The starting design is an 88-residue helical minibinder, modelled against a bacterial protein that contains the C-terminal domain of the capsular polysaccharide assembling protein CapF.

Target sequence: MFREPHDILEMELHSDERGRLNEVLRHIDHGIPSGGQLYVFTINPGFRRGDHYHTYKREWFTCVSGEAIVLVEDKEGNKKKILLSSEKPAVFYCGPYTSHALINKGDVEAVVVSYGSHQHDPDEPDTYAKFIEYGEDL

Starting design: MSLLDQVLELLAEGNEDPAFYEGGRLTPRAVEAVRERAAGLSPEELRELLEALAESMEGKPLGDVKLRQSASNTARVIMIIMRELRKR

A model of the two together, with the target as the first chain:
């Protein structure tokens, strides 16, 4: 189970001559609601995505290629920095009212798979801007 | 007009000046212009601008296409300012 307001769970990486495999989401065992939306985004070196929060939507992120730094700020202003690397798979959870941004400070493209608790509705996106400043991270 | 005022005017909601915007996004020329002007600001001026920009975008509902583009453009400018501060 992922804890509020945000959490991270390391995933076991299986490797052999064919390549690598790790699980991302276990709906029942991890308490992740079904009926949401799965999507993929990329972040080029030196760029960031996110800088927002939701009021009821929950999101889970994992980096499947490259790496990204997650900046997170809960509604009480507590900030944290977490590395998501494809070399040490983990799933980052972000709950309601917790702002988040993903930054690629590496030198290769980062590929992130994301699951949201709700399918995107353009009439009710539940997404609000919040830029997260954390020390020297861009 | 101060460099601070110039950046705020550039990012003003509804600005569609084709010299600086294409498809609602800051052009590479606009981004370079911001970078050059930020290089001329003191650390104190950079922090003042950073705080003003972060406050201006906070809480914007990103479902509105224009507000989402505005927040994205503002975030791009904030990143330039933070990079400039890091050099100091």
């Amino acid at each position: 189970m992922f804890r509020e307001p945000h959490d991270i769970l390391e995933m076991e990486l299986h490797s052999d001559e064919r390549g690598r495999l790790n699980e991302v989401l276990r709906h029942i065992d991890h308490g992740i609601p079904s009926g949401g939306q799965l999507y993929v985004f990329t972040i080029n070196p030196g760029f960031r995505r996110g800088d927002h929060y939701h009021t009821y939507k929950r999101e889970w992120f994992t980096c499947v290629s490259g790496e990204a730094i997650v900046l997170v700020e809960d509604k009480e202003g507590n900030k944290k920095k977490i590395l998501l690397s494809s070399e040490k798979p983990a799933v980052f959870y972000c709950g309601p009212y917790t702002s988040h941004a993903l930054i690629n400070k590496g030198d290769v493209e980062a590929v992130v798979v994301s699951y949201g608790s709700h399918q995107h509705d353009p009439d009710e996106p539940d997404t609000y801007a919040k830029f997260i400043e954390y020390g020297e991270d861009l | 007009m101060s460099l601070l005022d110039q950046v705020l005017e550039l990012l003003a909601e509804g600005n569609e000046d084709p010299a600086f915007y294409e498809g609602g996004r800051l052009t590479p020329r606009a981004v370079e212009a911001v970078r050059e002007r930020a290089a001329g600001l003191s650390p104190e001026e950079l922090r003042e601008l950073l705080e003003a920009l972060a406050e201006s975008m906070e809480g914007k509902p990103l479902g509105d296409v224009k507000l989402r583009q505005s927040a994205s453009n503002t975030a791009r400018v904030i990143m330039i300012i933070m990079r400039e501060l890091r050099k100091r």

A binder loop runs alongside a loop of the target. The backbones of binder G59 and K60 hydrogen-bond to that of target A129, and binder L62 pairs likewise with target T127. Binder P61 rests on target Y128, and binder E58 forms a salt bridge with target K130. From the helices on either side of this loop, binder M57, A75, I78 and M82 gather around the aromatic ring of target F131. Helix 4 also reaches target R48 through M79, and target L138 through M82 and R86.

All the structures and outcomes here are computed predictions, with no experimental test behind them. Each trial makes replacements in the best design so far, called the incumbent.

## Trial 1: positions 62 and 86

With L62->I/R86->L, the binder is predicted to bind more weakly than the incumbent. Binder L62 lies against target T127, Y128 and A129, and binder R86 against target L138. Isoleucine branches closer to the backbone than leucine and may fit the paired loops less well, but the variant has no reliable pose to confirm this.

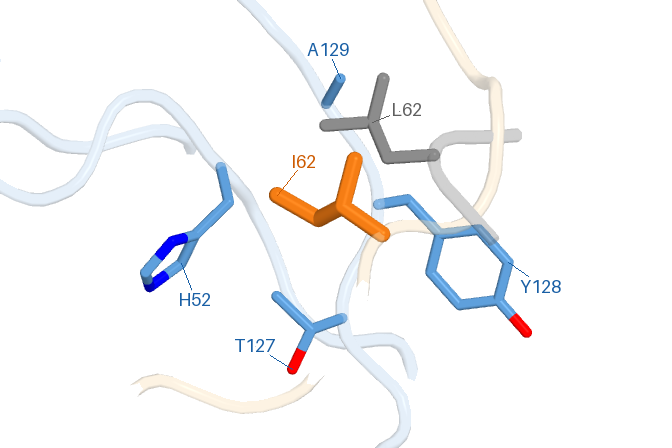
L62->I beside target H52, T127, Y128 and A129, with the old side chain gray, the new one orange and target residues blue. Here and below, any dashes link polar atoms that lie close in one sampled model; the text follows the consensus of the predictions, so the two can differ.

## Trial 2: positions 57, 59, 78 and 82

Predicted affinity after M57->F/G59->A/I78->V/M82->Q is greatly reduced. Three of these replacements alter the size or polarity of side chains around target F131, and the fourth removes a flexible glycine that bonds to target A129. Either disturbance could be costly, though the new contacts are uncertain.

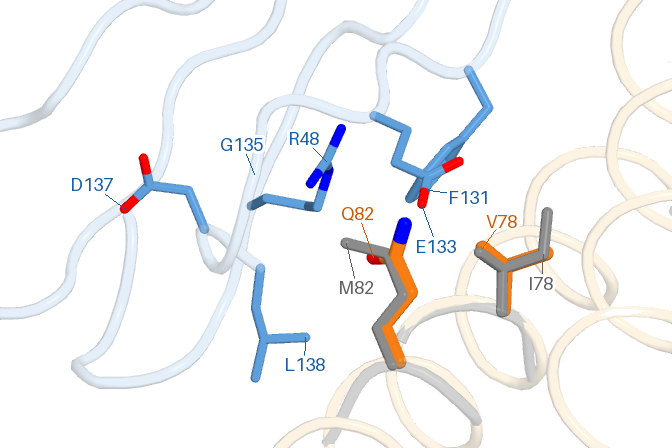
M82->Q and I78->V, laid onto the incumbent's pose near target R48, F131, E133 and L138.

## Trial 3: positions 61 and 82

For P61->M/M82->K, modelled affinity is severely compromised. The binder gives up a rigid proline against target Y128 and puts a charge where methionine meets the hydrophobic target residues F131 and L138. Both are plausible causes, but the variant cannot be placed with confidence.

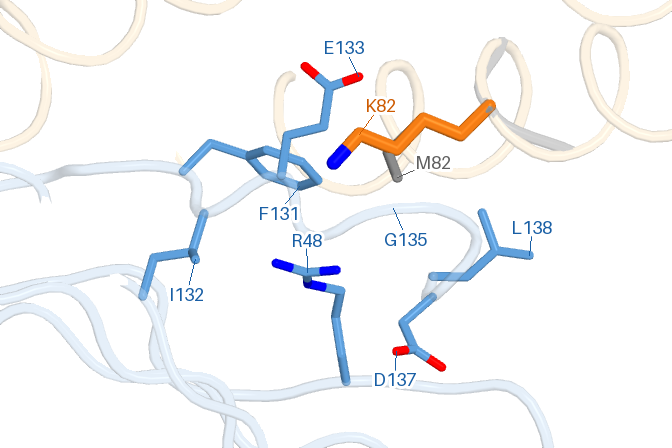
M82->K, superimposed on the incumbent's pose beside target F131, E133, D137 and L138.

## Trial 4: positions 58 and 83

The computed affinity of E58->P/R83->K comes out far behind the incumbent's. Proline cannot form the salt bridge to target K130, and it restricts the backbone just before the hydrogen-bonded stretch. Binder R83 only grazes target L138, so the proline is the likelier cause, although no dependable structure settles the matter.

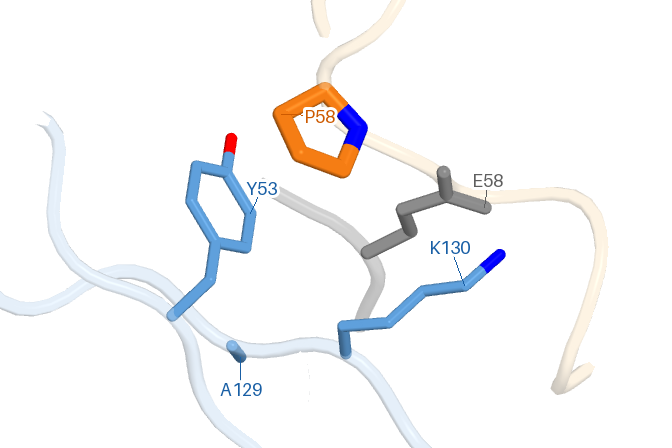
E58->P, laid onto the incumbent's pose with target Y53, A129 and K130.

## Trial 5: positions 58 and 62

The E58->D/L62->R binder is expected to bind far more weakly than the incumbent. Aspartate keeps the negative charge but has less reach toward target K130, while arginine brings a long, charged chain to leucine's place against target T127, Y128 and A129. How either new residue sits is unresolved.

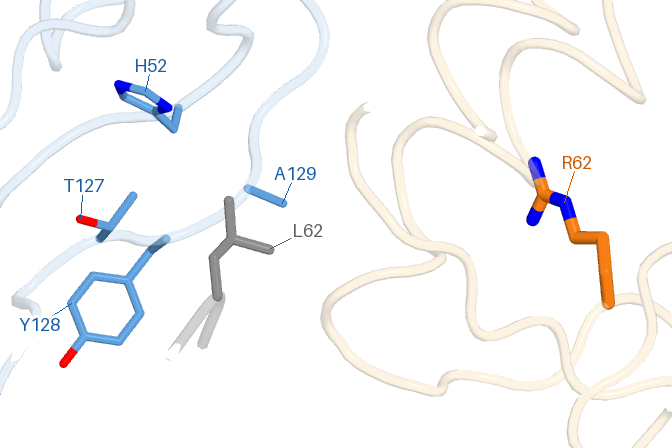
L62->R, overlaid on the incumbent's pose near target H52, T127, Y128 and A129.

## Trial 6: positions 57, 58, 62 and 71

After M57->G/E58->Q/L62->Y/A71->N, predicted affinity drops sharply. The binder loses a methionine that touches target F131 and the charge that pairs with target K130, while both side chains near target A129 grow. Glycine may also loosen helix 3. No trustworthy pose emerges, and these effects cannot be separated.

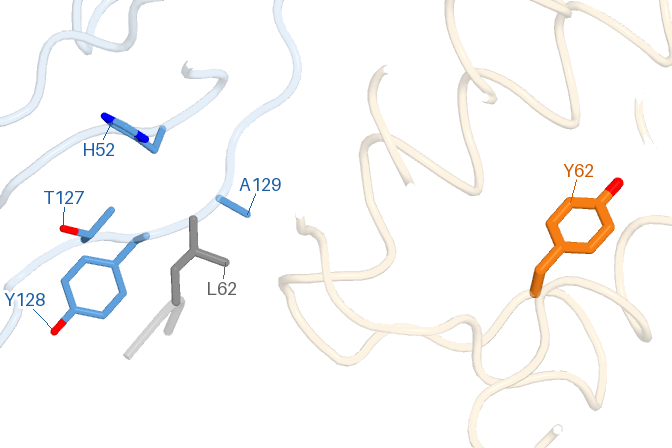
L62->Y, laid onto the incumbent's pose among target H52, T127, Y128 and A129.

## Trial 7: positions 62, 63, 78 and 86

Modelled affinity for L62->V/G63->Y/I78->V/R86->F is badly compromised. The valines shorten side chains that meet the target loop from T127 to F131, and phenylalanine replaces the arginine on target L138. Tyrosine may crowd the spot where binder G63 skims target P125 and T127, but the variant's placement is uncertain.

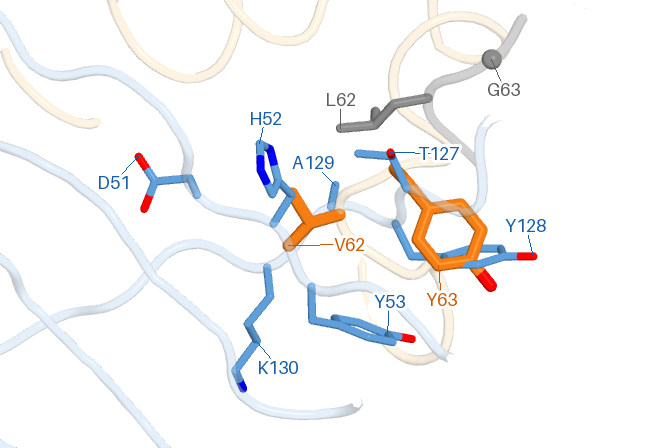
L62->V and G63->Y, superimposed on the incumbent's pose near target H52, Y53, T127, Y128 and A129.

## Trial 8: positions 47, 60, 62 and 79

Set against the incumbent, R47->F/K60->M/L62->R/M79->F falls far behind in predicted affinity. Binder R47 has no steady partner in the starting design, whereas K60 and L62 belong to the paired loop and M79 meets target R48. Again the pose is unresolved. Every variant replacing L62 has lost ground, though always with other replacements alongside, and the starting design remains the incumbent.

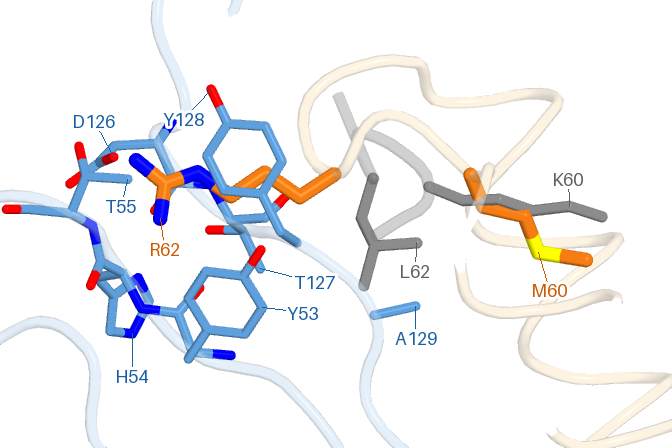
L62->R and K60->M, laid onto the incumbent's pose near target Y53, T127, Y128 and A129.

## Trial 9: positions 54 and 75

With A54->Q/A75->V, the binder is predicted to bind far more strongly than the incumbent. Binder A54 makes no lasting contact, but glutamine reaches from helix 3 to lie against target F131 and hydrogen-bond to target E133. On helix 4, V75 keeps alanine's contact with target F131 and adds target R48 and D51. Binder M82 also comes to rest against target E133.

Both replacements appear to fill room that an alanine leaves empty, one with a polar tip suited to an acidic neighbour and the other with compact hydrophobic bulk. Their separate shares are unknown, and both are carried forward.

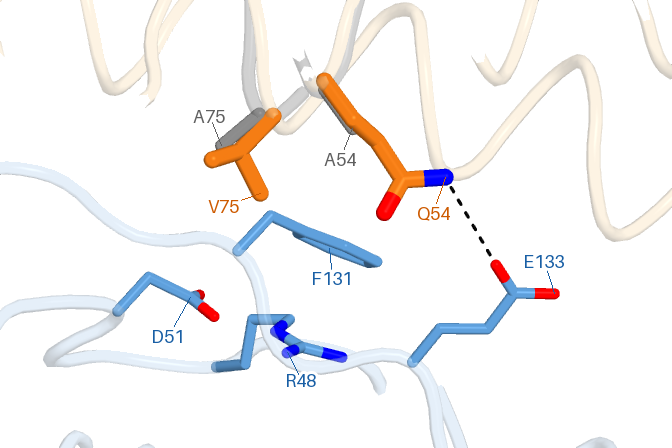
A75->V and A54->Q with target R48, D51, F131 and E133.

## Trial 10: positions 79 and 82

Computed affinity after M79->V/M82->L is about unchanged. Binder position 79 lets go of target R48 but keeps L138, while position 82 lets go of target L138 but keeps F131 and E133. Target E133 also loses the incumbent's salt bridge from binder R47 and hydrogen bond from binder Q54, and binder R83 leaves target L138. The contacts do not explain why these losses cost so little. The incumbent stays.

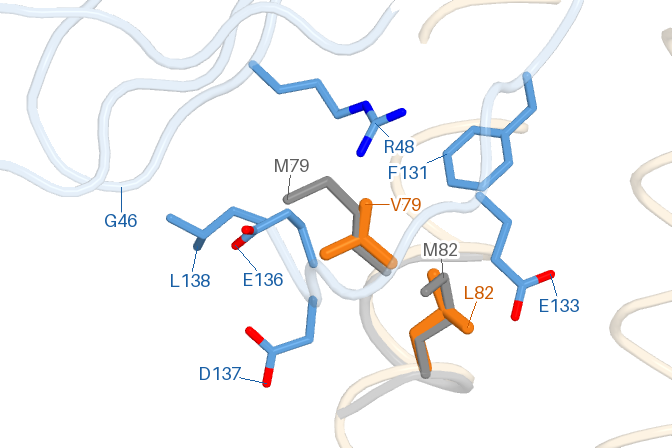
M82->L and M79->V near target R48, F131, E133 and L138.

## Trial 11: positions 49, 56, 67 and 82

For L49->A/S56->D/L67->Q/M82->L, predicted affinity is improved. The first three positions make no steady contact before or after, and L82 holds target F131 and E133 while releasing L138. Binder M79 shifts from target L138 to F131. Binder R83 also leaves L138, whose backbone gains a hydrogen bond from binder R86.

The gain may come from this resettling of helix 4 or from effects within the binder itself, so it cannot be assigned to the leucine. All four replacements are carried forward.

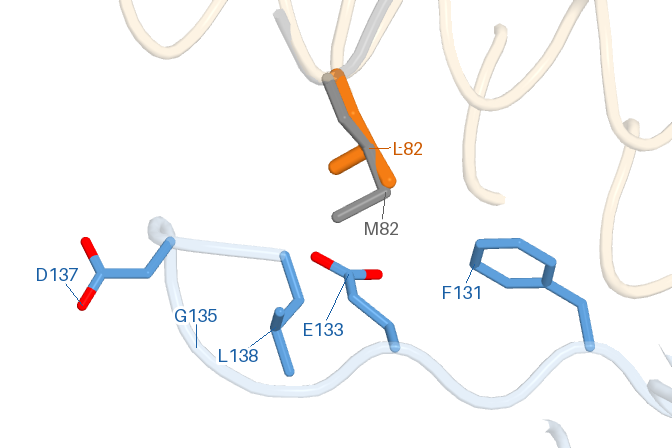
M82->L beside target F131, E133, G135, D137 and L138.

## Trial 12: positions 50 and 79

The modelled affinity of L50->S/M79->V comes out ahead of the incumbent's. Binder position 50 only brushes target E133 with either residue, and V79 keeps target F131 while giving up R48. Binder L82 and R83 now both lean on target L138, and R83 takes over from R86 in bonding to its backbone.

The smaller valine may let helix 4 settle against the target's tail. Yet the same replacement is part of the tie in trial 10, so any benefit may depend on its surroundings, or belong to S50. Both replacements join the incumbent.

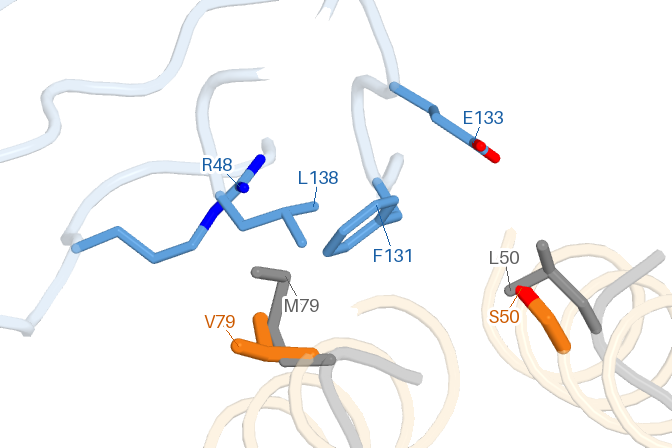
M79->V and L50->S with target R48, F131, E133 and L138.

## Trial 13: positions 54 and 75

The Q54->N/V75->Q binder is expected to bind far more weakly than the incumbent. Asparagine, one carbon shorter than glutamine, loses the hydrogen bond to target E133 and scarcely reaches target F131. Binder Q75 keeps target D51 and F131 and bonds to the D51 backbone, but loses target R48. A new hydrogen bond apparently does not make up for the lost reach and hydrophobic fit.

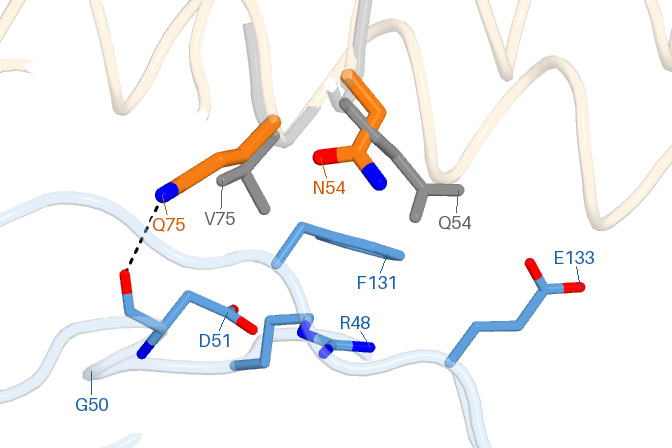
V75->Q and Q54->N with target R48, G50, D51, F131 and E133.

## Trial 14: positions 13 and 14

After E13->A/G14->Q, predicted affinity is essentially unchanged. Both positions lie in a binder loop that makes no steady contact through either the old or the new residues, which fits the neutral result. Neither replacement is kept.

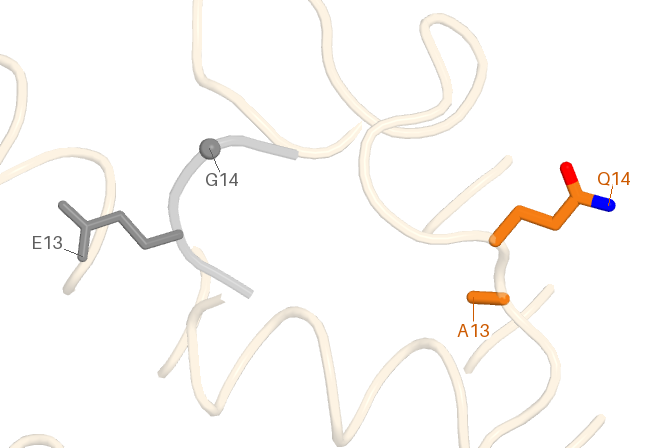
E13->A and G14->Q, with the old binder laid onto the new pose and no target residue close enough to draw.

## Trial 15: positions 23 and 70

Computed affinity for G23->D/S70->A is much the same as before. Neither the loop position 23 nor the helix 4 position 70 engages the target in either design. Binder R83 loses its hydrogen bond to the backbone of target L138, suggesting that this bond counts for little by itself. The incumbent stays.

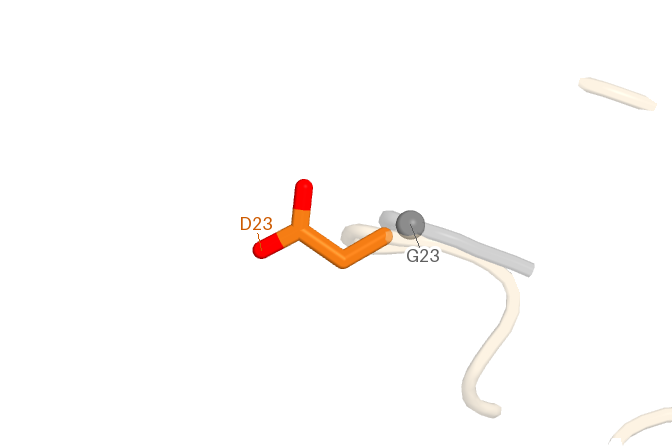
G23->D, with no target residue near enough to be shown.

## Trial 16: positions 58, 68, 75 and 82

Against the incumbent, E58->I/R68->H/V75->I/L82->V comes out far behind in predicted affinity. Binder I58 loses the salt bridge to target K130, H68 loses a faint contact with target H120, and the shorter V82 no longer reaches target F131. Binder I75 keeps valine's partners. Elsewhere, binder R47 and Q54 lose their bonds to target E133, as does binder R83 to the backbone of target G46. The combined loss of polar links and hydrophobic contact probably accounts for the drop.

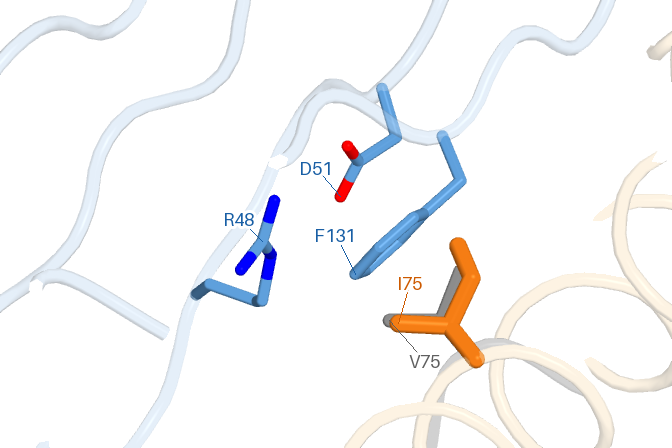
V75->I among target R48, D51 and F131.

## Trial 17: positions 58 and 82

With E58->Q/L82->Y, the binder is predicted to bind more weakly than the incumbent. Binder Q58 still lies against target K130 but, being neutral, forms no salt bridge. Binder Y82 keeps target F131, E133 and L138, though its bulk may disturb the area: the bonds from binder R47 and Q54 to target E133 disappear, as does that from binder R83 to target L138. Touching the same residues need not preserve the same interactions.

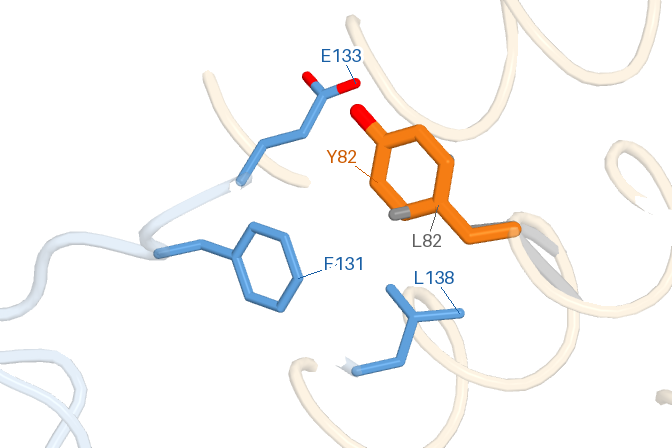
L82->Y beside target F131, E133 and L138.

## Trial 18: positions 57 and 76

Modelled affinity after M57->P/R76->Q is greatly reduced. In the incumbent, M57 only skims target A129, K130 and F131, while binder R76 rests on target F47. Proline lacks the backbone hydrogen-bond donor that a helix uses, so it may distort helix 3 as it leads into the binding loop. Without a reliable pose, this remains an inference.

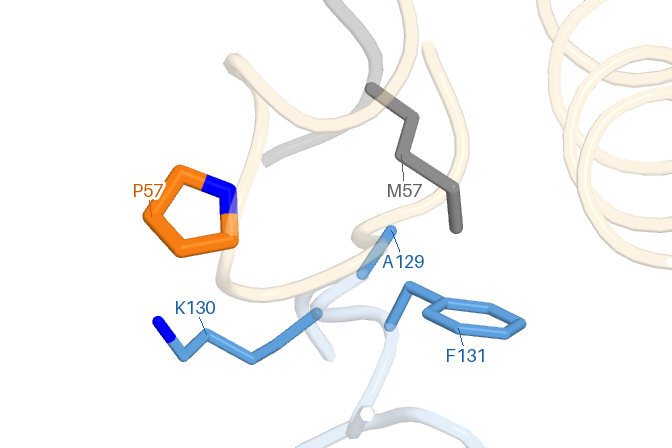
M57->P, laid onto the incumbent's pose near target A129, K130 and F131.

## Trial 19: positions 47 and 54

For R47->D/Q54->N, predicted affinity is severely compromised. Both original residues bond to target E133. Aspartate turns an attractive charge into a potentially repulsive one, and asparagine probably falls short as it does in trial 13, though the new contacts cannot be established.

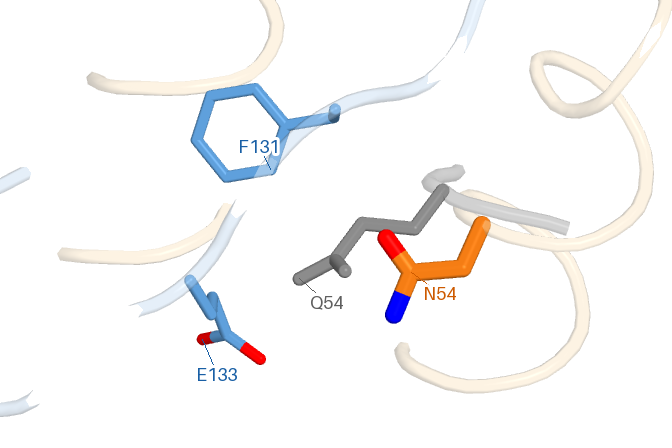
Q54->N with target F131 and E133.

## The resulting design

The best design is the incumbent from trial 12, which carries L49->A/L50->S/A54->Q/S56->D/L67->Q/A75->V/M79->V/M82->L. It is predicted to bind far more strongly than the starting design, and its interface is modelled with confidence.

Final design: MSLLDQVLELLAEGNEDPAFYEGGRLTPRAVEAVRERAAGLSPEELREASEALQEDMEGKPLGDVKQRQSASNTVRVIVIILRELRKR

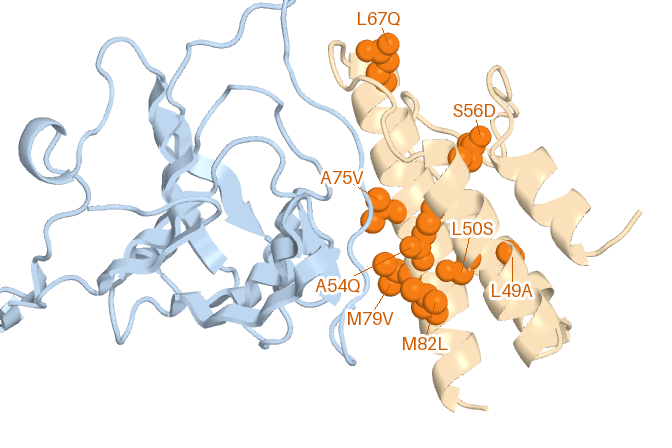
The whole final complex, with the target pale blue, the binder pale orange and side chains that differ from the start as orange spheres.

The predictions favor a binder that surrounds target F131 with medium-sized aliphatic side chains, here V75, I78, V79 and L82, with V75 also reaching target R48 and D51. They favor long polar partners for target E133, namely a glutamine at binder position 54 and a positively charged arginine at 47. Binder R76 rests on target F47, while binder R83 and R86 hydrogen-bond to the backbone of the target's tail.

The binder loop from 58 to 62 fares best as it starts, with glutamate for target K130, proline on target Y128, leucine at 62 and a backbone paired with target T127 and A129. Because replacements come in groups, the cautions are inferences: avoid removing the charge at 58, shortening 54 or 78, introducing proline at 57 or 58, and putting polar or charged side chains at 75 or 82.